Mutating a minibinder against a DUF4276 family protein

The target is a DUF4276 family protein from Aquicella siphonis.

Target sequence: MKFYFLLEEYSMSLFLRDLLPRLFPTFIDEEHYSLRHHDGKEDLIGAIPPFIKGIASKFEVSVIIIHDQDNKDCVQLKAEIKQLCKHSTAPVFIPIPCRELEAWYLGDPEGFSSIYQEFDKVKKKNVFRRNPDDLIKPSKIIKDYVPSFSKTDAARNMGKIINTDKNKSKSFQYFIRELKKFVQKSIKIN

Starting binder: MTVEEAERAFEEAYERLLEAMDAGAPSPPPERRREMDEAVDEFYRAYGKYRRELREAERRERQ

In silico complex, binder last:
Amino acid sequence: MKFYFLLEEYSMSLFLRDLLPRLFPTFIDEEHYSLRHHDGKEDLIGAIPPFIKGIASKFEVSVIIIHDQDNKDCVQLKAEIKQLCKHSTAPVFIPIPCRELEAWYLGDPEGFSSIYQEFDKVKKKNVFRRNPDDLIKPSKIIKDYVPSFSKTDAARNMGKIINTDKNKSKSFQYFIRELKKFVQKSIKIN
Amino acid sequence: MTVEEAERAFEEAYERLLEAMDAGAPSPPPERRREMDEAVDEFYRAYGKYRRELREAERRERQ
Repeated sequence: MKFYFLLEEYSMSLFLRDLLPRLFPTFIDEEHYSLRHHDGKEDLIGAIPPFIKGIASKFEVSVIIIHDQDNKDCVQLKAEIKQLCKHSTAPVFIPIPCRELEAWYLGDPEGFSSIYQEFDKVKKKNVFRRNPDDLIKPSKIIKDYVPSFSKTDAARNMGKIINTDKNKSKSFQYFIRELKKFVQKSIKIN
Repeated sequence: MTVEEAERAFEEAYERLLEAMDAGAPSPPPERRREMDEAVDEFYRAYGKYRRELREAERRERQ
């Protein structure tokens, strides 16, 4: 069994590159899993049906599809992507981060401030004390207060240190819990 | 079962998964993995070409 992560953007692949070994210590990149980023939403969506038909139907794979919620209804978005996978004989998991990946970072304000000292000065402001899953554009809000913030720099660093046990983002807690379940179920099947 | 009981049972099962994986995480045999990786590389090469052609066709249609 090999796990294919089909990702909407590059920063998610950077984040997962360092996070996945922390969750699954014996997994080896490109042996047990592969991270495949795409050039945005349309590129990801367009790849799903032919990947399912051409790869997932022929090999022992499990597919994880990570698409940001943005402004869409999470339930409707998940149903749309699941419909693209309706003929899959391979296991498919479709986690949808609330708004953006950056909401997950704000769920660990202590970890995020260890990467960006500028954030330590502002982490107690009301906007950062709110539920991070409720922030419309968390990446823009972060940039307004943390000029040194970069999506790729943050992804590299937060993947190494983000607290997976305590995080204010419910969408991150859901992702971690359901990913562990999916991997366990996919391995037991095989 | 309560939510708390279900979460505890899941975490215990996850720890057993990690323990079982210490004996060797399951992966495809090397020859099957090579075949799979070559097929995925070819898929993304062809898909990338298709996406470029699609974008070119859309650009011409706007002109």

Every structure and binding effect described here is a computational prediction, not a measurement.

1. Against the starting design, E7K, M36R and A39L are predicted to give a better binder. In helix 2, Arg36 keeps methionine's contacts and adds a hydrogen bond to target Tyr4, despite the nearby positive charge of target Lys2. Leu39 meets target Ile55, whereas alanine met Phe59. Position 7 makes no lasting contact either way. The binder also shifts: its Phe10 leaves target Arg177 and Lys181 for Pro50, and its Tyr14 trades a backbone hydrogen bond at target Leu23 for one at Pro50. No single mutation can be credited, and all three enter the running best.

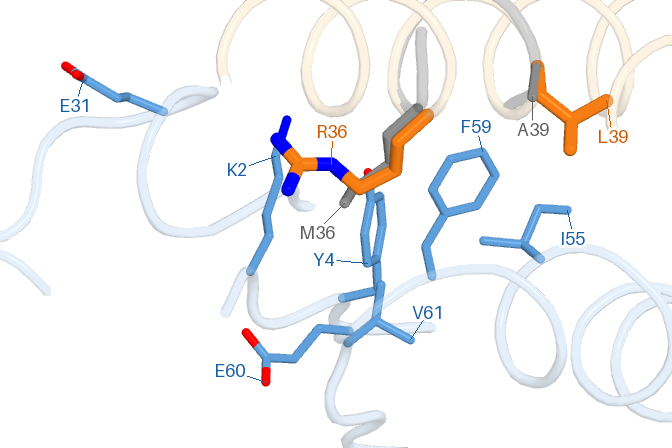
M36R and A39L near target Lys2, Tyr4, Ile55 and Phe59, with old side chains gray, new ones orange and target residues blue. These views use one predicted model apiece and draw its polar contacts as dashes; the text goes by what most predictions agree on, which may be fewer bonds.

2. Bearing G24A, P26K and D37N, the binder is predicted to bind much more strongly. Ala24 in helix 1 reaches target Phe59, which glycine did not, and binder Met21 settles against target Gly54 and Ile55. Asn37 hydrogen-bonds to target Lys2, giving up aspartate's salt bridge there and its hydrogen bond to target Tyr4. Position 26 has no steady partner before or after. Better cover of the greasy patch may explain the gain, and this design becomes the running best.

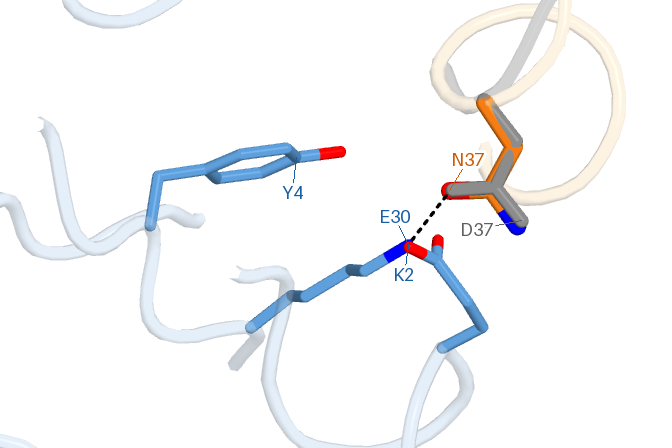
D37N beside target Lys2, Tyr4 and Glu30.

3. Under L18I, R36L and Y44F, predicted affinity falls sharply. In helix 1, position 18 moves from target Lys53 to Gly54. Leu36 keeps target Phe59 but loses Lys2. In helix 2, Phe44 still lies against target Arg36 and Phe51 and gains Leu6, but without tyrosine's hydroxyl it cannot hydrogen-bond to target His38. That loss is one plausible cause, and the running best stands.

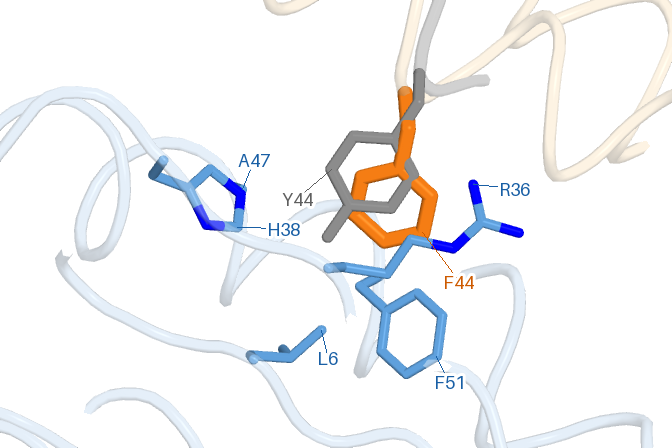
Y44F among target Leu6, Arg36, His38 and Phe51.

4. For D22Q, N37S and Y44F, the computed effect on binding is strongly unfavorable. Asp22 in helix 1 forms a salt bridge with target Lys58, while neutral Gln22 finds no steady partner. Ser37 preserves the hydrogen bond to target Lys2. Phe44 touches target His38 but cannot make tyrosine's bond to it. The missing polar links probably matter, and the mutations are dropped.

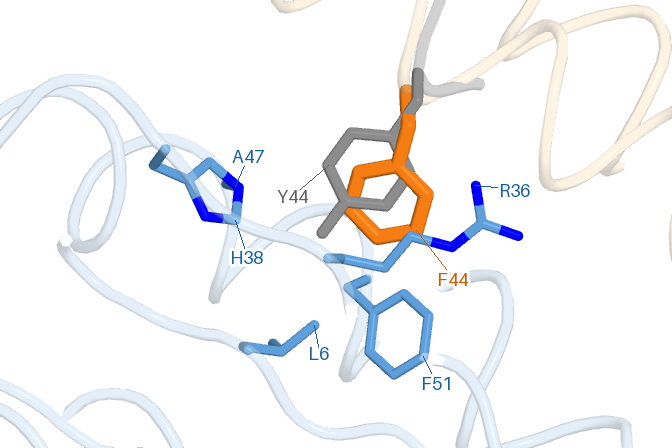
Y44F with target Arg36, His38 and Phe51.

5. Against the running best, D22S, A24G and R36M are predicted to leave a much poorer binder. Ser22 only grazes target Lys58, Gly24 loses target Phe59, and binder Ala25 parts from both. Met36 retains target Phe59, and removing the positive charge beside target Lys2 does not rescue the design. The end of helix 1 appears to lose its hold, and nothing is carried forward.

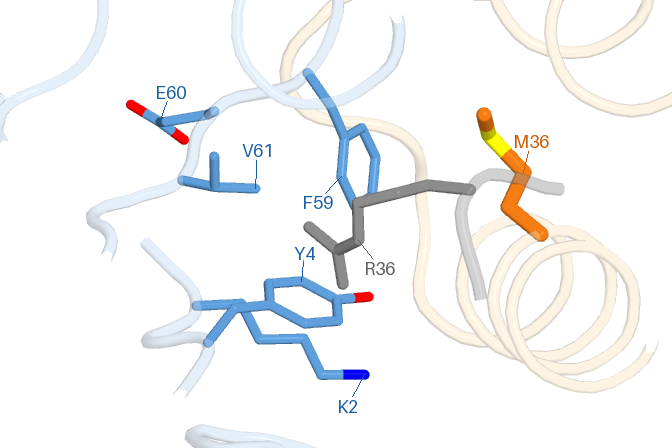
R36M near target Lys2, Tyr4 and Phe59.

6. With R32G, F43N and R55P in helix 2, the binder is expected to bind far less strongly. Gly32 gives up target Phe59. Small, polar Asn43 loses the phenyl ring's hydrophobic contacts with target Pro50, Phe51 and Ile55. Pro55 forfeits salt bridges to target Asp39 and Asp43, and the binder shifts position. Glycine and proline may also destabilize the helix. The set is discarded.

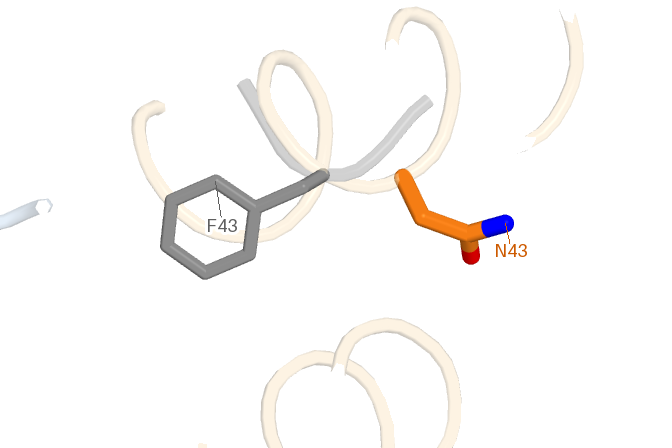
F43N, with the old binder laid onto the new pose and no target residue close enough to draw.

7. Under Y14A, F43T and R51A, modelled affinity drops steeply. The variant cannot be placed reliably on the target, so only the old contacts offer clues. Tyr14 in helix 1 rests against target Pro50 and hydrogen-bonds to the backbone of Pro50 and Gly54. Phe43 covers the adjoining hydrophobic surface, and Arg51 pairs with target Asp43. The smaller replacements probably cannot fill these roles, and none is kept.

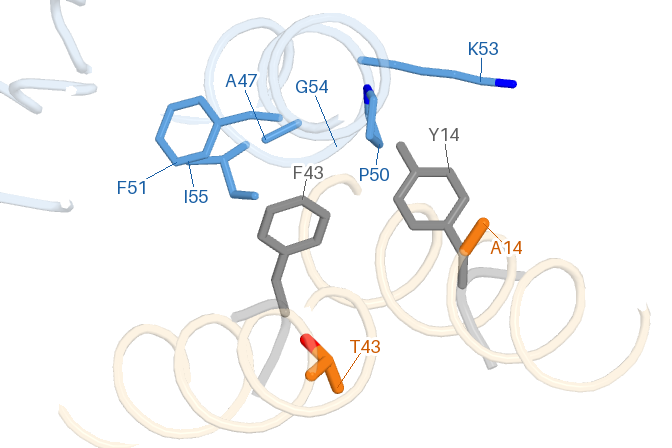
F43T and Y14A laid onto the earlier pose, near target Pro50, Phe51, Gly54 and Ile55.

8. The predicted verdict on M21Q, F43L and R51L is strongly unfavorable, and the variant's position on the target is uncertain. Glutamine brings a polar amide where Met21 lies against target Gly54, Ile55 and Phe59. Leu43 stays hydrophobic but lacks a ring, and Leu51 has no charge for target Asp43. Any of these could contribute, and the running best is unchanged.

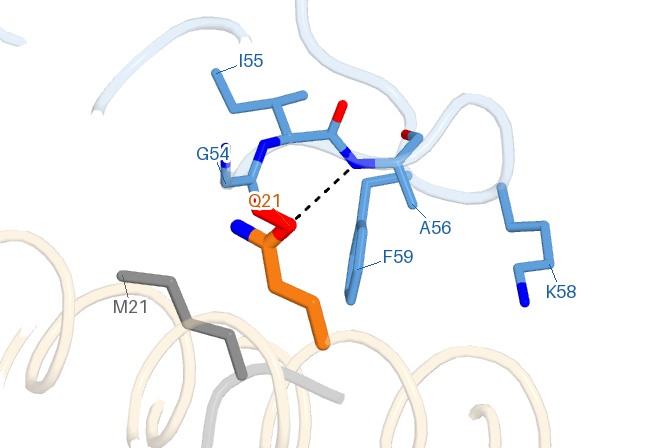
M21Q beside target Gly54, Ile55 and Phe59.

9. D22Q, R36L and E38R are predicted to make a far poorer binder than the running best. Gln22 touches target Lys58 without a salt bridge. Leu36 nestles against target Tyr4, Phe59 and Val61, while position 38 makes no steady contact in either form. The added hydrophobic contacts apparently cannot offset the other changes, so the set is rejected.

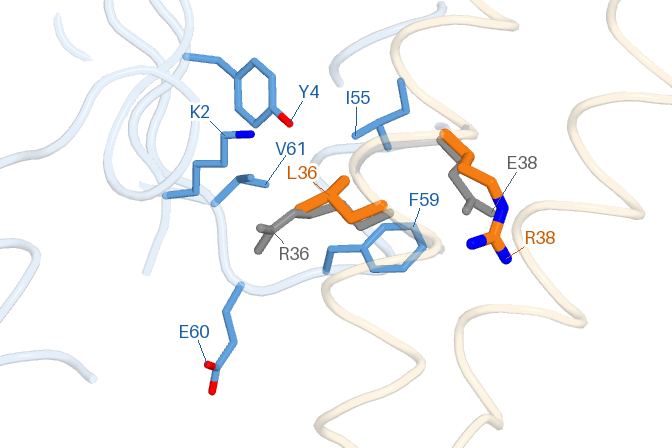
R36L and E38R near target Tyr4, Phe59 and Val61.

10. Carrying Y14R, D22A and D41P, the binder is predicted to bind much more weakly, with no dependable placement. Arg14 replaces the ring against target Pro50, Ala22 removes the charge facing target Lys58, and Pro41 removes the one that pairs with target Arg36. Proline in mid-helix may also distort helix 2. None of these is retained.

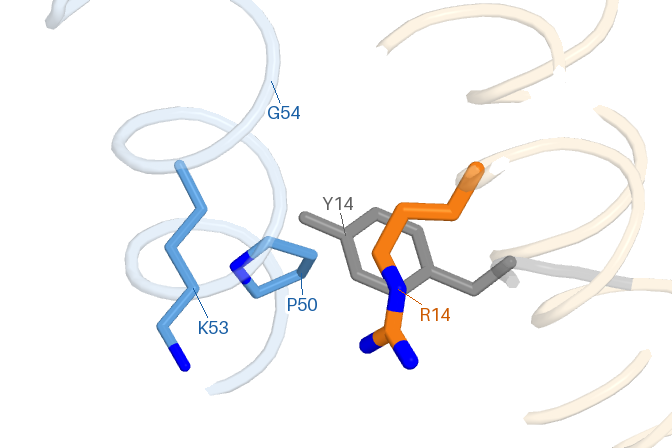
Y14R near target Pro50, Lys53 and Gly54.

11. Under L18V, R36Q and R55E, predicted affinity hardly moves. Val18 leaves target Lys53 and just brushes Lys58. Gln36 keeps target Phe59, hydrogen-bonds to Tyr4 and carries no charge to repel Lys2. Glu55 loses the salt bridges to target Asp39 and Asp43. Either those bridges are dispensable or gains elsewhere mask their loss. The running best stays.

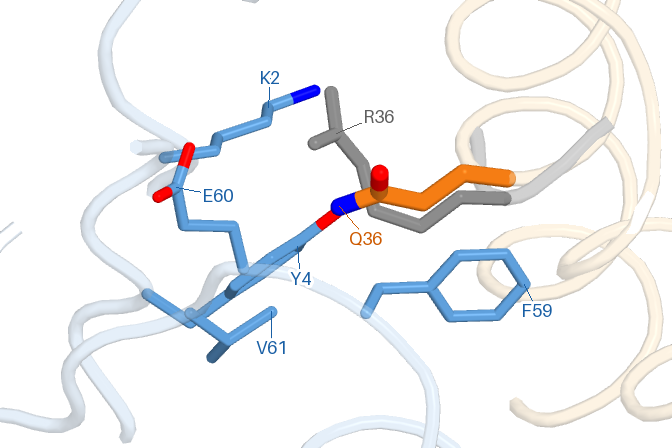
R36Q beside target Lys2, Tyr4 and Phe59.

12. For M21K, Y47R and R51S, the computed call is strongly unfavorable, and the binding arrangement is unresolved. Lys21 puts a charge at a hydrophobic contact. Arg47 replaces a tyrosine that lies along target Asp43, Gly46 and Ala47 and hydrogen-bonds to the backbone there. Ser51 cannot form arginine's salt bridge to target Asp43. Both helices probably lose support, and the mutations are set aside.

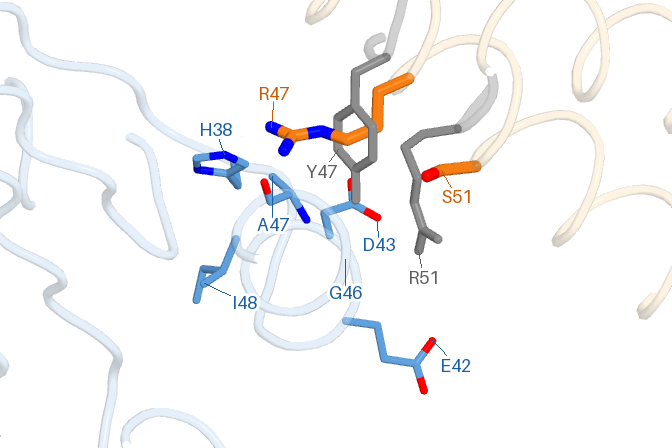
Y47R and R51S laid onto the earlier pose, near target Asp43, Gly46 and Ala47.

13. Relative to the running best, A24Y, V40I and F43Y are predicted to leave a much worse binder, whose placement is in doubt. Each enlarges a contacting side chain: Ala24 faces target Phe59, Val40 meets target Tyr4, Phe51 and Ile55, and Phe43 lies close by. Crowding, or a hydroxyl on a greasy surface, may be responsible. The set is not adopted.

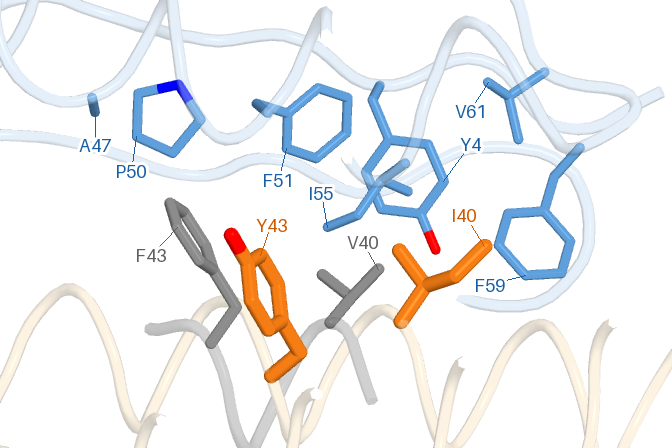
V40I and F43Y among target Tyr4, Pro50, Phe51 and Ile55.

14. Bearing Y14K, D22L and R32M, the binder is expected to hold the target far less tightly. Lys14 loses tyrosine's contacts, while Met32 keeps target Phe59. The binder shifts, with Leu22 against target Phe3, Phe27 and Ile187 instead of Lys58, and binder Met21 off target Gly54 and Ile55. The new hydrophobic site seems a poor exchange, and the running best remains.

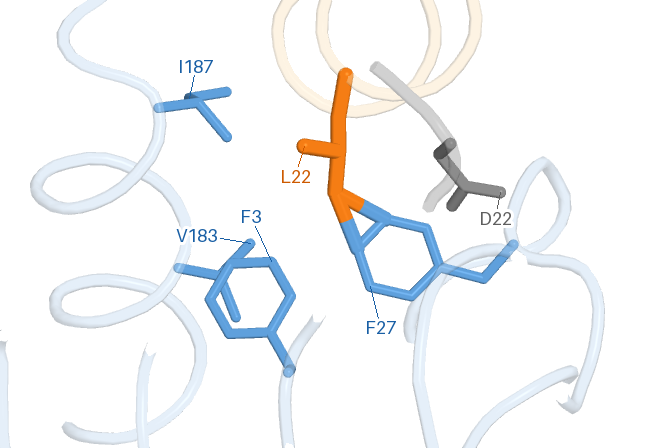
D22L near target Phe3, Phe27 and Ile187, with the old binder laid onto the new pose.

15. Under D22S, R36I and Y44F, computed affinity declines greatly. Ser22 loses target Lys58, Ile36 keeps target Phe59 but loses Lys2, and Phe44 gains target Leu6 at the expense of His38. Binder Ala24 also leaves target Phe59. As in trial 4, the lost salt bridge and hydrogen bond are likely contributors, and the set is dropped.

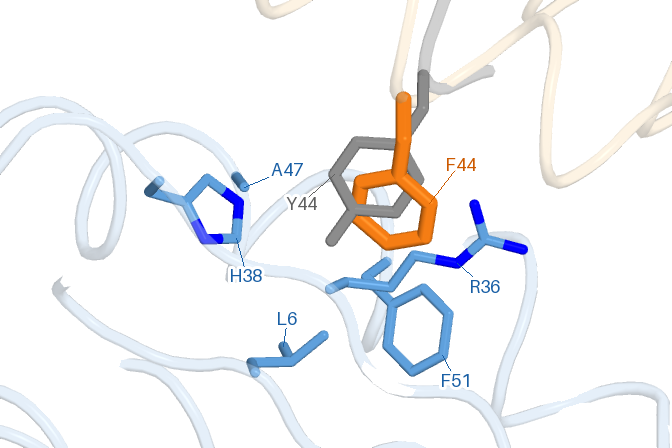
Y44F near target Leu6, Arg36, His38 and Phe51.

The best design comes from trial 2 and carries E7K, G24A, P26K, M36R, D37N and A39L. It is predicted to bind far better than the start, with a confidently modelled interface.

Final binder: MTVEEAKRAFEEAYERLLEAMDAAAKSPPPERRRERNELVDEFYRAYGKYRRELREAERRERQ

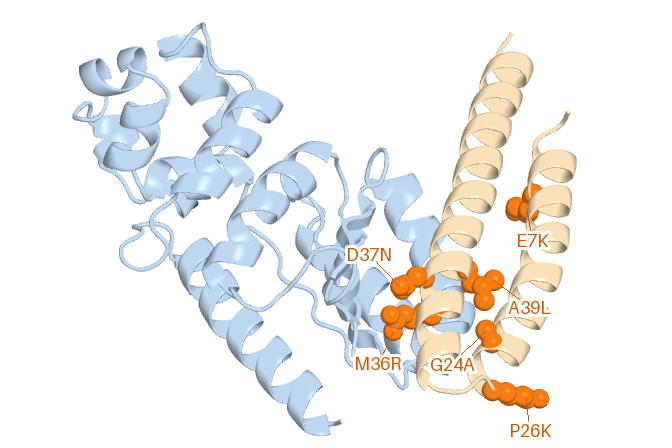
The whole final complex, with the target pale blue, the binder pale orange and side chains that differ from the start as orange spheres.

Because every trial combines mutations, preferences at single positions are inferences. The predictions favor covering target Pro50, Phe51, Ile55 and Phe59 with closely fitting nonpolar side chains: binder Met21, Ala24, Val40 and Phe43. Around these, they favor tyrosines at binder positions 14, 44 and 47, which supply both ring contacts and hydrogen bonds. They also favor complementary charges, especially binder Asp22 for target Lys58 and Arg51 for target Asp43, with weaker evidence for binder Asp41 opposite target Arg36.

Binder position 36 fares best with a long polar side chain, arginine or glutamine, while positions 18 and 55 appear more tolerant. The predictions argue against neutralizing binder Asp22 or Arg51, removing Tyr44's hydroxyl, replacing Tyr14 or Phe43, making position 21 polar, enlarging several core contacts at once, or putting proline inside helix 2.